Mutating a nanobody against SecB

The target is the preprotein translocase subunit SecB from Bacteroidales: MKNKKSDFKEISISLKKIQDCKFYYNLDFKCNQESLKEDKLPYNVIVKYFLSYELEEDLFYINISIIYEEKDNPILEAENRFTFHIKELKKLIKVQSSTSFALEVDFLPTLINVAIGTMRGIIFSRTGSSSLSDYPLPMISMNELTPTDQ

The starting nanobody, numbered sequentially like the target rather than by an antibody scheme: QVQLQESGGGLVQAGGSLRLTCALSERTDILLSMGWFRQPPGKEREFVASLNWIFGSTHYTDSVKGRFTISRDNAENTLYLQMNSLKTEDTAVYYCAAGNSVSSRRAKYYDYWGQGTQVTVSS

A model of the two together, with the target as the first chain:
């Protein structure tokens, strides 16, 4: 039995704020219930991230943008900004340029998964009376959001 | 602003191999997905392969699966496409692309593009 201590114990992270940035849903879209029963979505799901920080206040920002589209027709677009407080953030980030930084600790996947989970709830809540209500945003760890052909 | 520069294209016999290189002007964790697209003569640009920085996932179009390998070198800010068992239908201009979306096959979700490198496969 081995008790391995690591640096994850040194990282204090809290979610401070969730801000609405954009929400669009095409009310005319109709899901084909038969195709959805085969675990294959009739639309593409695109997940986009925007990362930024404020070192003076130890703040780390993640904007998550979720897009559902059928070919070139947008079905849904949702974007929210997540503000995390990360104690001693300047020790975890190496600024490389005005558009570039690197992380010293692999905390980013955890924060992205928290944000995606929250986006799932937001989308569910706002589309609950629609044909999308039975088909939540997929789990990121399950499929790594593999694009579909069409 | 991030800039991408492809290299490693050229003329190669069918069955041969090439390794394409895409150098980024600087390393960035904001650019979370990298990809390769190609434009065959007289055809539209098409997806070849993509790699997600965060999740490590890779995706390939069916016609290159098992022959091409996308990879990266974090220390050198470089993306690679290893192309083995090349066929004449692989002849195209190959483009490196980067964006902040998860493994998209759609060119419009990539924000940064290289100038392209020509790959010609002769029989």
């Amino acid at each position: 039995m081995k008790n391995k201590k690591s640096d994850f114990k040194e990282i204090s992270i809290s979610l401070k704020k969730i801000q609405d940035c954009k929400f669009y849903y095409n009310l005319d879209f109709k899901c084909n219930q038969e195709s959805l029963k085969e675990d294959k979505l009739p639309y593409n799901v695109i997940v986009k991230y925007f990362l930024s920080y404020e070192l003076e206040e130890d703040l780390f920002y993640i904007n998550i943008s979720i897009i559902y589209e059928e070919k070139d027709n947008p079905i849904l677009e949702a974007e929210n900004r997540f503000t995390f407080h990360i104690k001693e953030l300047k020790k975890l980030i190496k600024v490389q340029s005005s558009t570039s930084f690197a992380l010293e600790v692999d905390f980013l996947p955890t924060l992205i998964n928290v944000a995606i989970g929250t986006m799932r709830g937001i989308i569910f809540s706002r589309t609950g009376s629609s044909s999308l209500s039975d088909y939540p945003l997929p789990m990121i760890s399950m499929n790594e959001l593999t694009p579909t052909d069409q | 602003q991030v800039q991408l520069q492809e290299s490693g294209g050229g003329l190669v016999q069918a069955g041969g191999s090439l390794r394409l290189t895409c150098a980024l002007s600087e390393r960035t964790d904001i650019l979370l997905s990298m990809g390769w697209f190609r434009q065959p003569p007289g055809k539209e640009r098409e997806f070849v392969a993509s790699l997600n920085w965060i999740f490590g996932s890779t995706h390939y179009t069916d016609s290159v699966k098992g022959r091409f390998t996308i990879s990266r070198d974090n220390a050198e800010n470089t993306l690679y496409l290893q192309m083995n068992s090349l066929k004449t239908e692989d002849t195209a201009v190959y483009y490196c692309a980067a964006g902040n979306s998860v493994s998209s096959r759609r060119a419009k979700y990539y924000d940064y593009w290289g100038q392209g490198t020509q790959v010609t496969v002769s029989s």

All structures and outcomes here are computed predictions, and none has been tested by experiment.

Round 1 makes H59Y in CDR2 and K108R in CDR3 of the starting nanobody, our first template. The modelled interaction gets weaker. Neither design settles into a reliable position on the target, so contacts cannot explain the drop. The template stays.

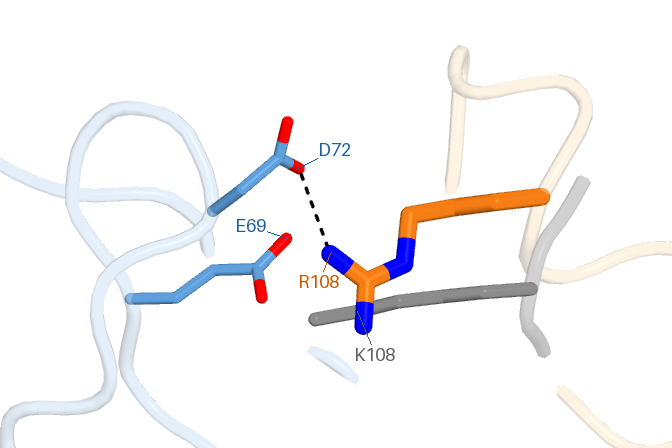
K108R near target E69 and D72, with the old side chain gray, the new one orange and target residues blue. Dashes in these pictures mark polar contacts in a single prediction; a bond that most other predictions lack is treated as absent in the text.

Round 2 pairs R27K in CDR1 with N100V in CDR3, and the modelled interaction is essentially unchanged. Position 27 keeps its positive charge and position 100 trades an amide for a hydrophobic branch. The placement remains uncertain, and neither mutation is kept.

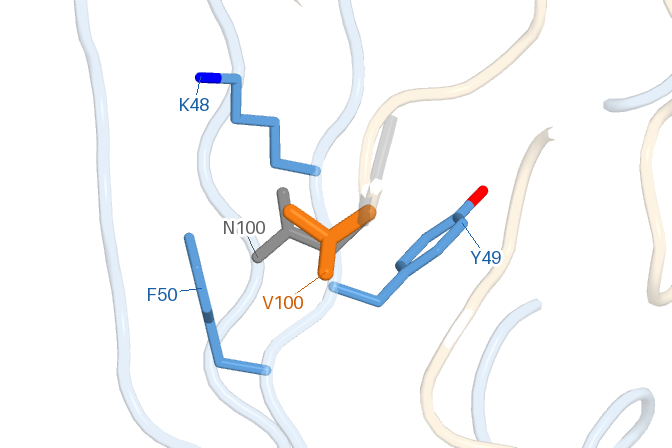
N100V with target K48, Y49 and F50.

Round 3 tries R27E with S101V in CDR3. The modelled interaction becomes much stronger, and the nanobody now takes a definite position. Its V101 rests against target K48, whose long carbon stem can suit a nonpolar neighbor, while E27 only grazes target Q96 and S100. Removing the arginine may matter more than anything the glutamate adds, though the two mutations cannot be separated. Both enter the template.

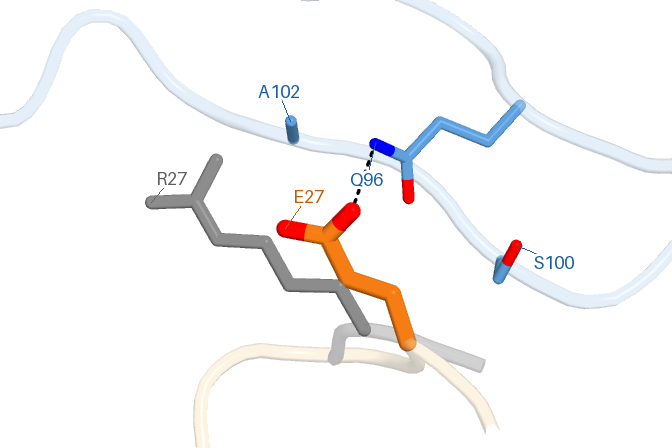
R27E with target Q96, S100 and A102.

With I30N in CDR1 and V102L in CDR3, round 4 makes the modelled interaction stronger. I30 had no lasting contact, whereas N30 lies against target F50 and L51 and hydrogen bonds to the L51 backbone. L102 keeps the valine's backbone pairing with target V47 and its contact with V47 and Y49, and also reaches target L145. An amide beside available backbone and a longer side chain in a hydrophobic patch could each help. Both are carried forward.

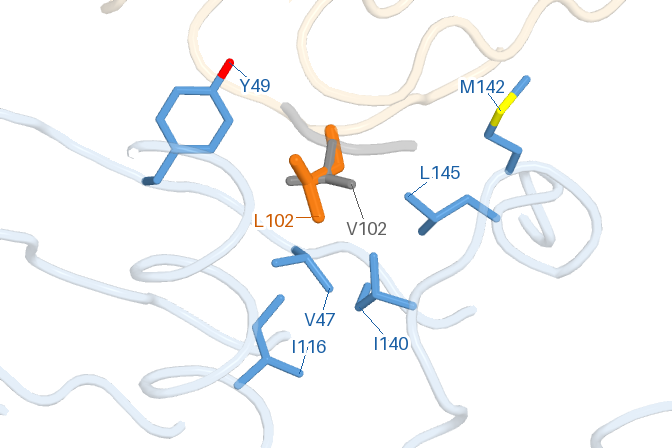
V102L among target V47, Y49, I140 and L145.

Round 5 combines H59F with R106D in CDR3, giving a weaker modelled interaction. H59 hydrogen bonded to the backbone of target L145 and touched T146 and P147, while R106 formed salt bridges with target E69 and D72 and a hydrogen bond to the K71 backbone. Neither replacement holds a steady contact. Phenylalanine lacks the ring nitrogens, and aspartate probably repels the acidic patch. The template stands.

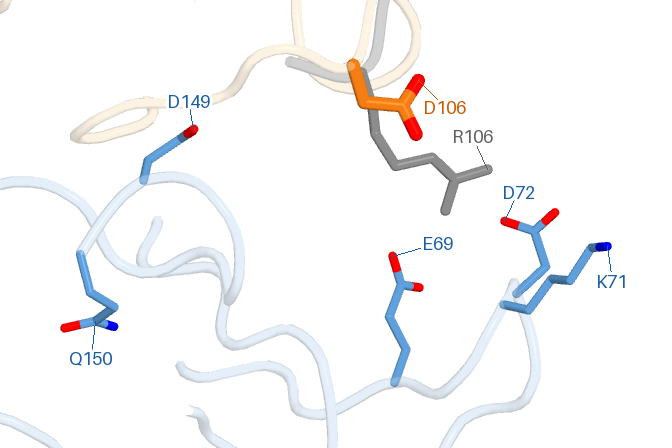
R106D with target E69, K71, D72 and D149.

Round 6 brings E27S and N100Y. The modelled interaction holds about level. S27 gives up the glutamate's contact with target A102 and its backbone hydrogen bond to Q96. Y100 loses the asparagine's extra hydrogen bond to target Y49 but preserves the backbone pairing, which needs no particular side chain. Nanobody F55 and H59 pick up contacts that may compensate. Neither mutation is adopted.

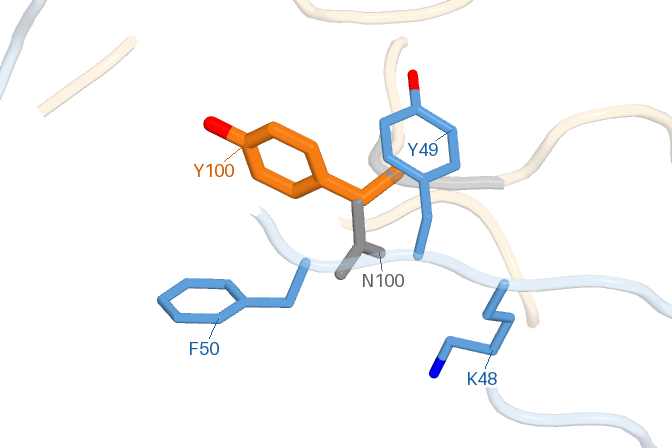
N100Y with target K48, Y49 and F50.

In round 7, V101A and S104T in CDR3 strengthen the modelled interaction. A101 only brushes target I46, V47 and K48, and T104 trades the serine's hydrogen bond to target D149 for a light touch on I46. Nanobody W53 gains contact with target M1, while H59 lets go of L145, T146 and P147. These contacts do not readily explain the gain. Both mutations join the template.

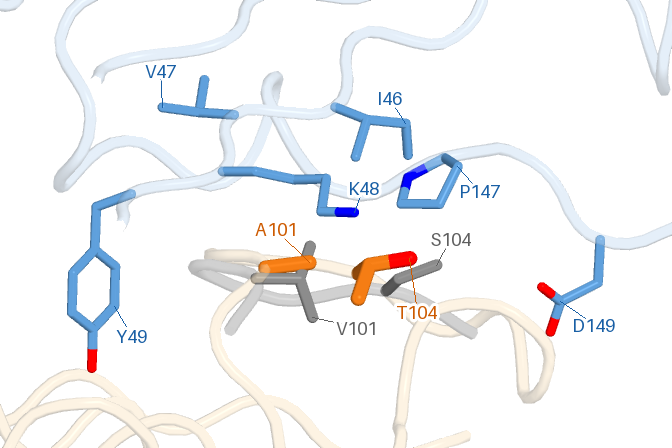
V101A and S104T with target I46, V47, K48 and D149.

Round 8 introduces D29P in CDR1 and R106N, and the modelled interaction weakens sharply. D29 made a salt bridge with target K2 and hydrogen bonds involving Y49, F101 and L103. Proline, with no charge or backbone NH, merely leans on target L51 and F101. N106 hydrogen bonds to target D72 but cannot replace the arginine's salt bridges. Either loss could be costly, and the template is retained.

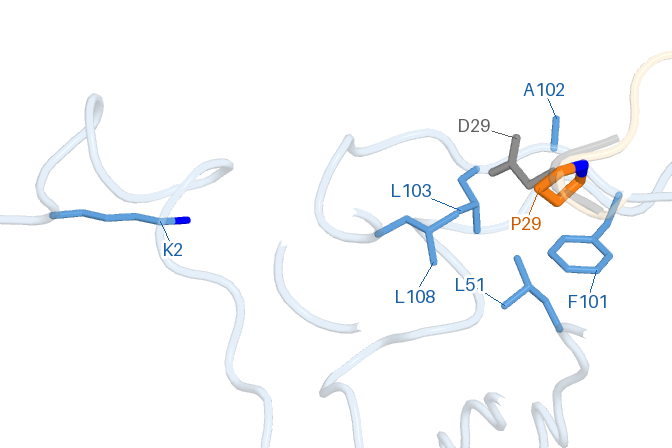
D29P with target K2, L51, F101, A102 and L103.

Round 9 tests T28D in CDR1 and A101V, with no appreciable change in the modelled interaction. D28 still touches target S100 but drops the threonine's hydrogen bond to the F101 backbone, and V101 regains its contact with target K48. Either both swaps are tolerated or their effects cancel, so alanine's part in round 7 stays uncertain. The template does not change.

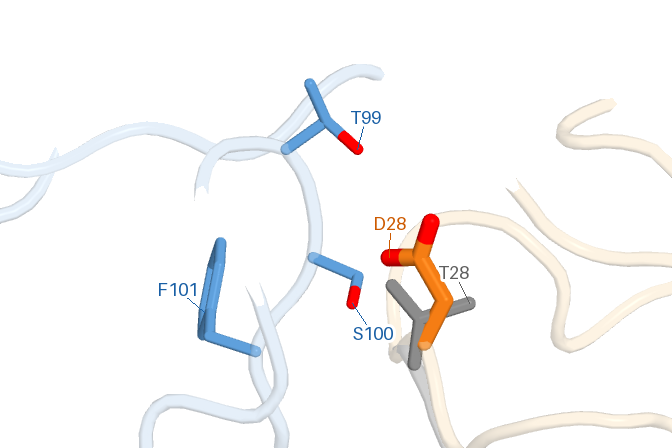
T28D with target T99, S100 and F101.

T28V and R106S make up round 10. The modelled interaction is much weaker. V28 only skims target T99 and S100, and S106 loses the arginine's hold on target E69, K71 and D72. Since the hydrogen bond from position 28 also went in round 9 with no net cost, the missing arginine is the likelier cause, although valine may contribute. Both are discarded.

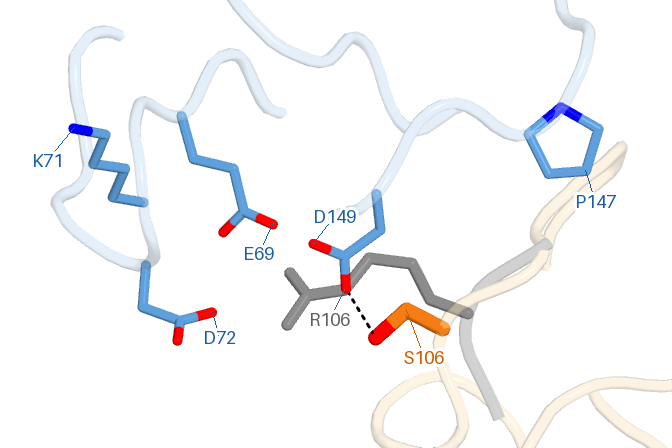
R106S with target E69, K71 and D72.

Round 11 makes D29E and G99R in CDR3. The modelled interaction weakens greatly, and the nanobody no longer has a dependable placement. Glutamate keeps the charge, but its extra carbon may not fit the network D29 made with target K2 and the nearby backbone. G99 had no steady target contact, yet a bulky arginine there could distort CDR3. We cannot tell which matters, and the template stays.

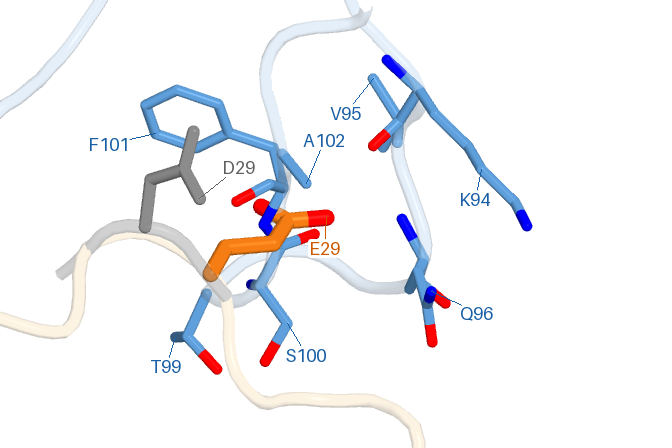
D29E, with the variant laid onto the earlier design's pose, near target Q96, S100, F101 and A102.

Round 12 pairs L32T in CDR1 with G56P in CDR2, leaving the modelled interaction far weaker. T32 hydrogen bonds to target Y49, as the backbone of L32 did. G56 just grazed target M1, P56 makes no steady contact, and nearby nanobody W53 loses M1 as well. Proline may restrict a turn that needs glycine's flexibility, but the contacts alone hardly account for so large a drop. Neither is kept.

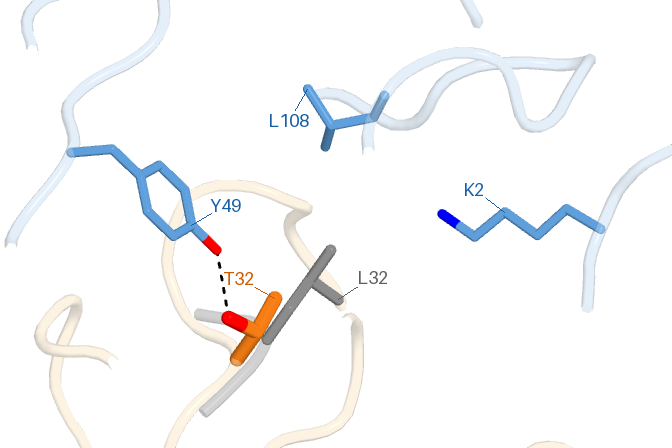
L32T with target K2, Y49 and L108.

Round 13 tries E27Y with S103V in CDR3. The result is a much weaker modelled interaction. Y27 still touches target A102 and adds a backbone hydrogen bond to S100, but V103 has only a faint touch on target L145, where the serine sat snugly. Elsewhere, nanobody E26 loses its hydrogen bond to target S100, W53 leaves M1 and F55 leaves I112. The bulkier residues may unseat the loops, and the template carries on.

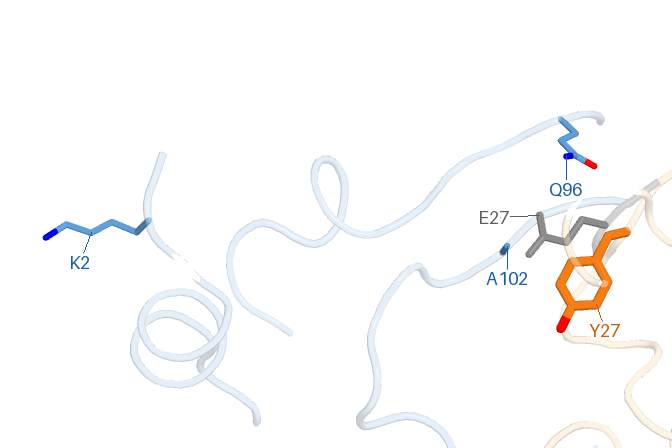
E27Y with target K2, Q96 and A102.

In round 14, A101S and S103N weaken the modelled interaction. S101 adds a hydrogen bond to the backbone of target V47, and N103 leaves target L145 to touch I46 and bond to the V45 and V47 backbone. Meanwhile nanobody F55 loses target I112, W53 loses M1, and R106 loses its salt bridge to E69. The new hydrogen bonds apparently fail to repay those losses, so both mutations are dropped.

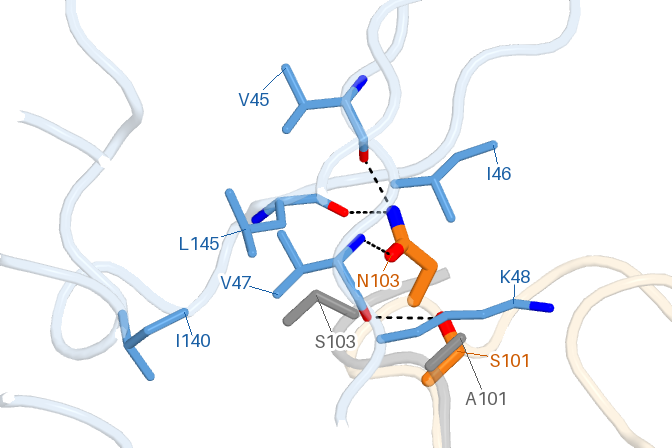
S103N and A101S with target V45, I46, V47 and L145.

Round 15 combines E27R and N30T, and the modelled interaction gets substantially weaker. R27 only brushes target Q96, A102 and L103, and its charge may sit poorly near target K2. T30 touches target F101 but abandons the asparagine's grip on F50 and L51. The backbones of nanobody D29 and L32 also lose their hydrogen bonds to target Y49, suggesting that CDR1 has slipped. The template remains.

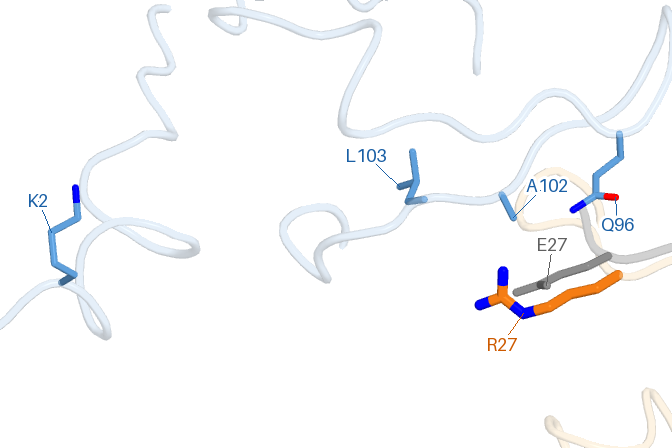
E27R with target K2, Q96, A102 and L103.

With F55Y in CDR2 and N100M, round 16 produces a far weaker modelled interaction. F55 lay against target P109, I112, N113 and I140, while Y55 keeps only N113, to which it hydrogen bonds. M100 retains the same contacts with target Y49 as the tolerated tyrosine of round 6. Suspicion therefore falls on F55Y, whose hydroxyl may draw the ring off a largely hydrophobic surface. Neither goes forward.

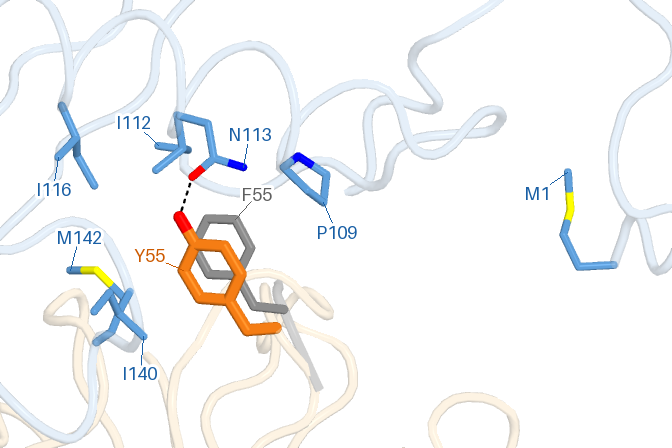
F55Y among target P109, I112, N113 and I140.

Round 17 introduces L32Q and L102H. Here the modelled interaction is markedly weaker. Q32 touches target Y49 but loses the backbone hydrogen bond to it. H102 preserves the pairing with target V47, adds a hydrogen bond to Y49 and exchanges I140 for L145. Nanobody D29 also loses backbone bonds to target Y49 and F101. Polar groups plausibly suit these leucine sites poorly, and the template is unchanged.

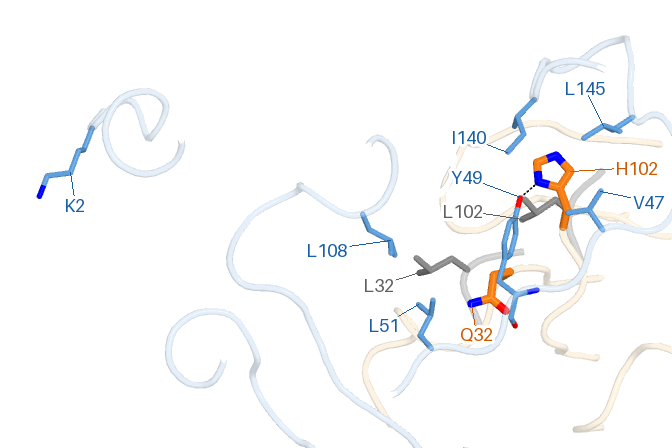
L102H and L32Q with target V47, Y49, I140 and L145.

Round 18 tests T28F and F55L. The modelled interaction weakens considerably, and the nanobody shifts on the target. F28 only grazes target T99 and S100, without the threonine's hydrogen bond to F101. L55 keeps target P109 and reaches L145 but loses I112, N113 and I140. Leucine may not cover this surface as the flat ring does, though the bulk at 28 could also drive the shift. Both are set aside.

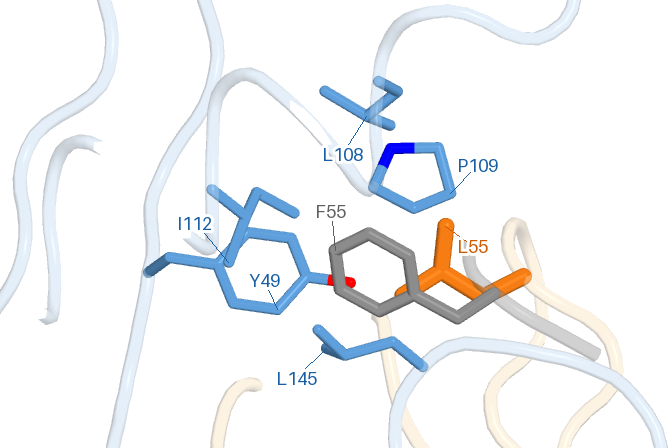
F55L, with the old binder laid onto the new pose, near target P109, I112 and L145.

The best design is the template from round 7. It differs from the start by R27E, I30N, S101A, V102L and S104T, and has a confidently predicted interface and a much stronger modelled interaction.

Its sequence is: QVQLQESGGGLVQAGGSLRLTCALSEETDNLLSMGWFRQPPGKEREFVASLNWIFGSTHYTDSVKGRFTISRDNAENTLYLQMNSLKTEDTAVYYCAAGNALSTRRAKYYDYWGQGTQVTVSS

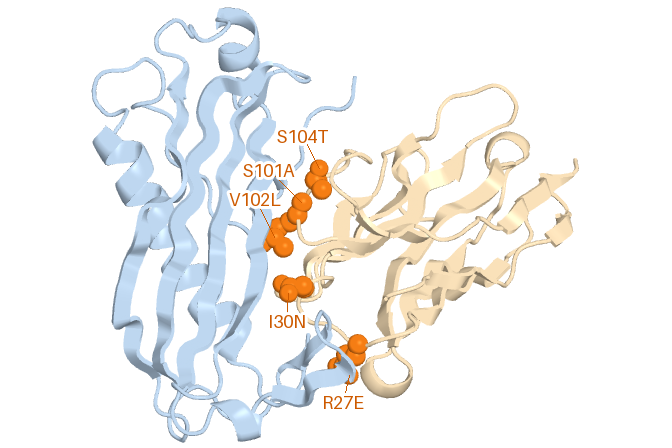
The whole final complex, with the target pale blue, the nanobody pale orange and side chains that differ from the start as orange spheres.

The predictions favor a binder that pairs its backbone with the target strand at V47 and Y49, using nanobody positions 102 and 100. Position 102 appears to suit a hydrophobic leucine, while 100 accepts asparagine or tyrosine and 101 alanine or valine. In CDR1, they favor the short, acidic D29 for target K2 and the backbone around F101, and the amide of N30 for the L51 backbone. In CDR2, I54 and an unsubstituted phenyl ring at 55 cover the target helix around P109 and I112. The acidic patch at target E69 and D72 calls for a long, positive side chain, supplied by R106 with support from K108.

The predictions disfavor removing the charge at 106, replacing D29, N30 or F55, putting polar residues at 32 or 102, placing arginine or tyrosine at 27 or hydrophobic residues at 28, enlarging S103, and replacing the glycines at 56 and 99. Because mutations came in pairs, each single-position preference is an inference. Across the rounds, a new hydrogen bond seldom strengthens the modelled interaction when it comes at the expense of existing hydrophobic contacts or salt bridges.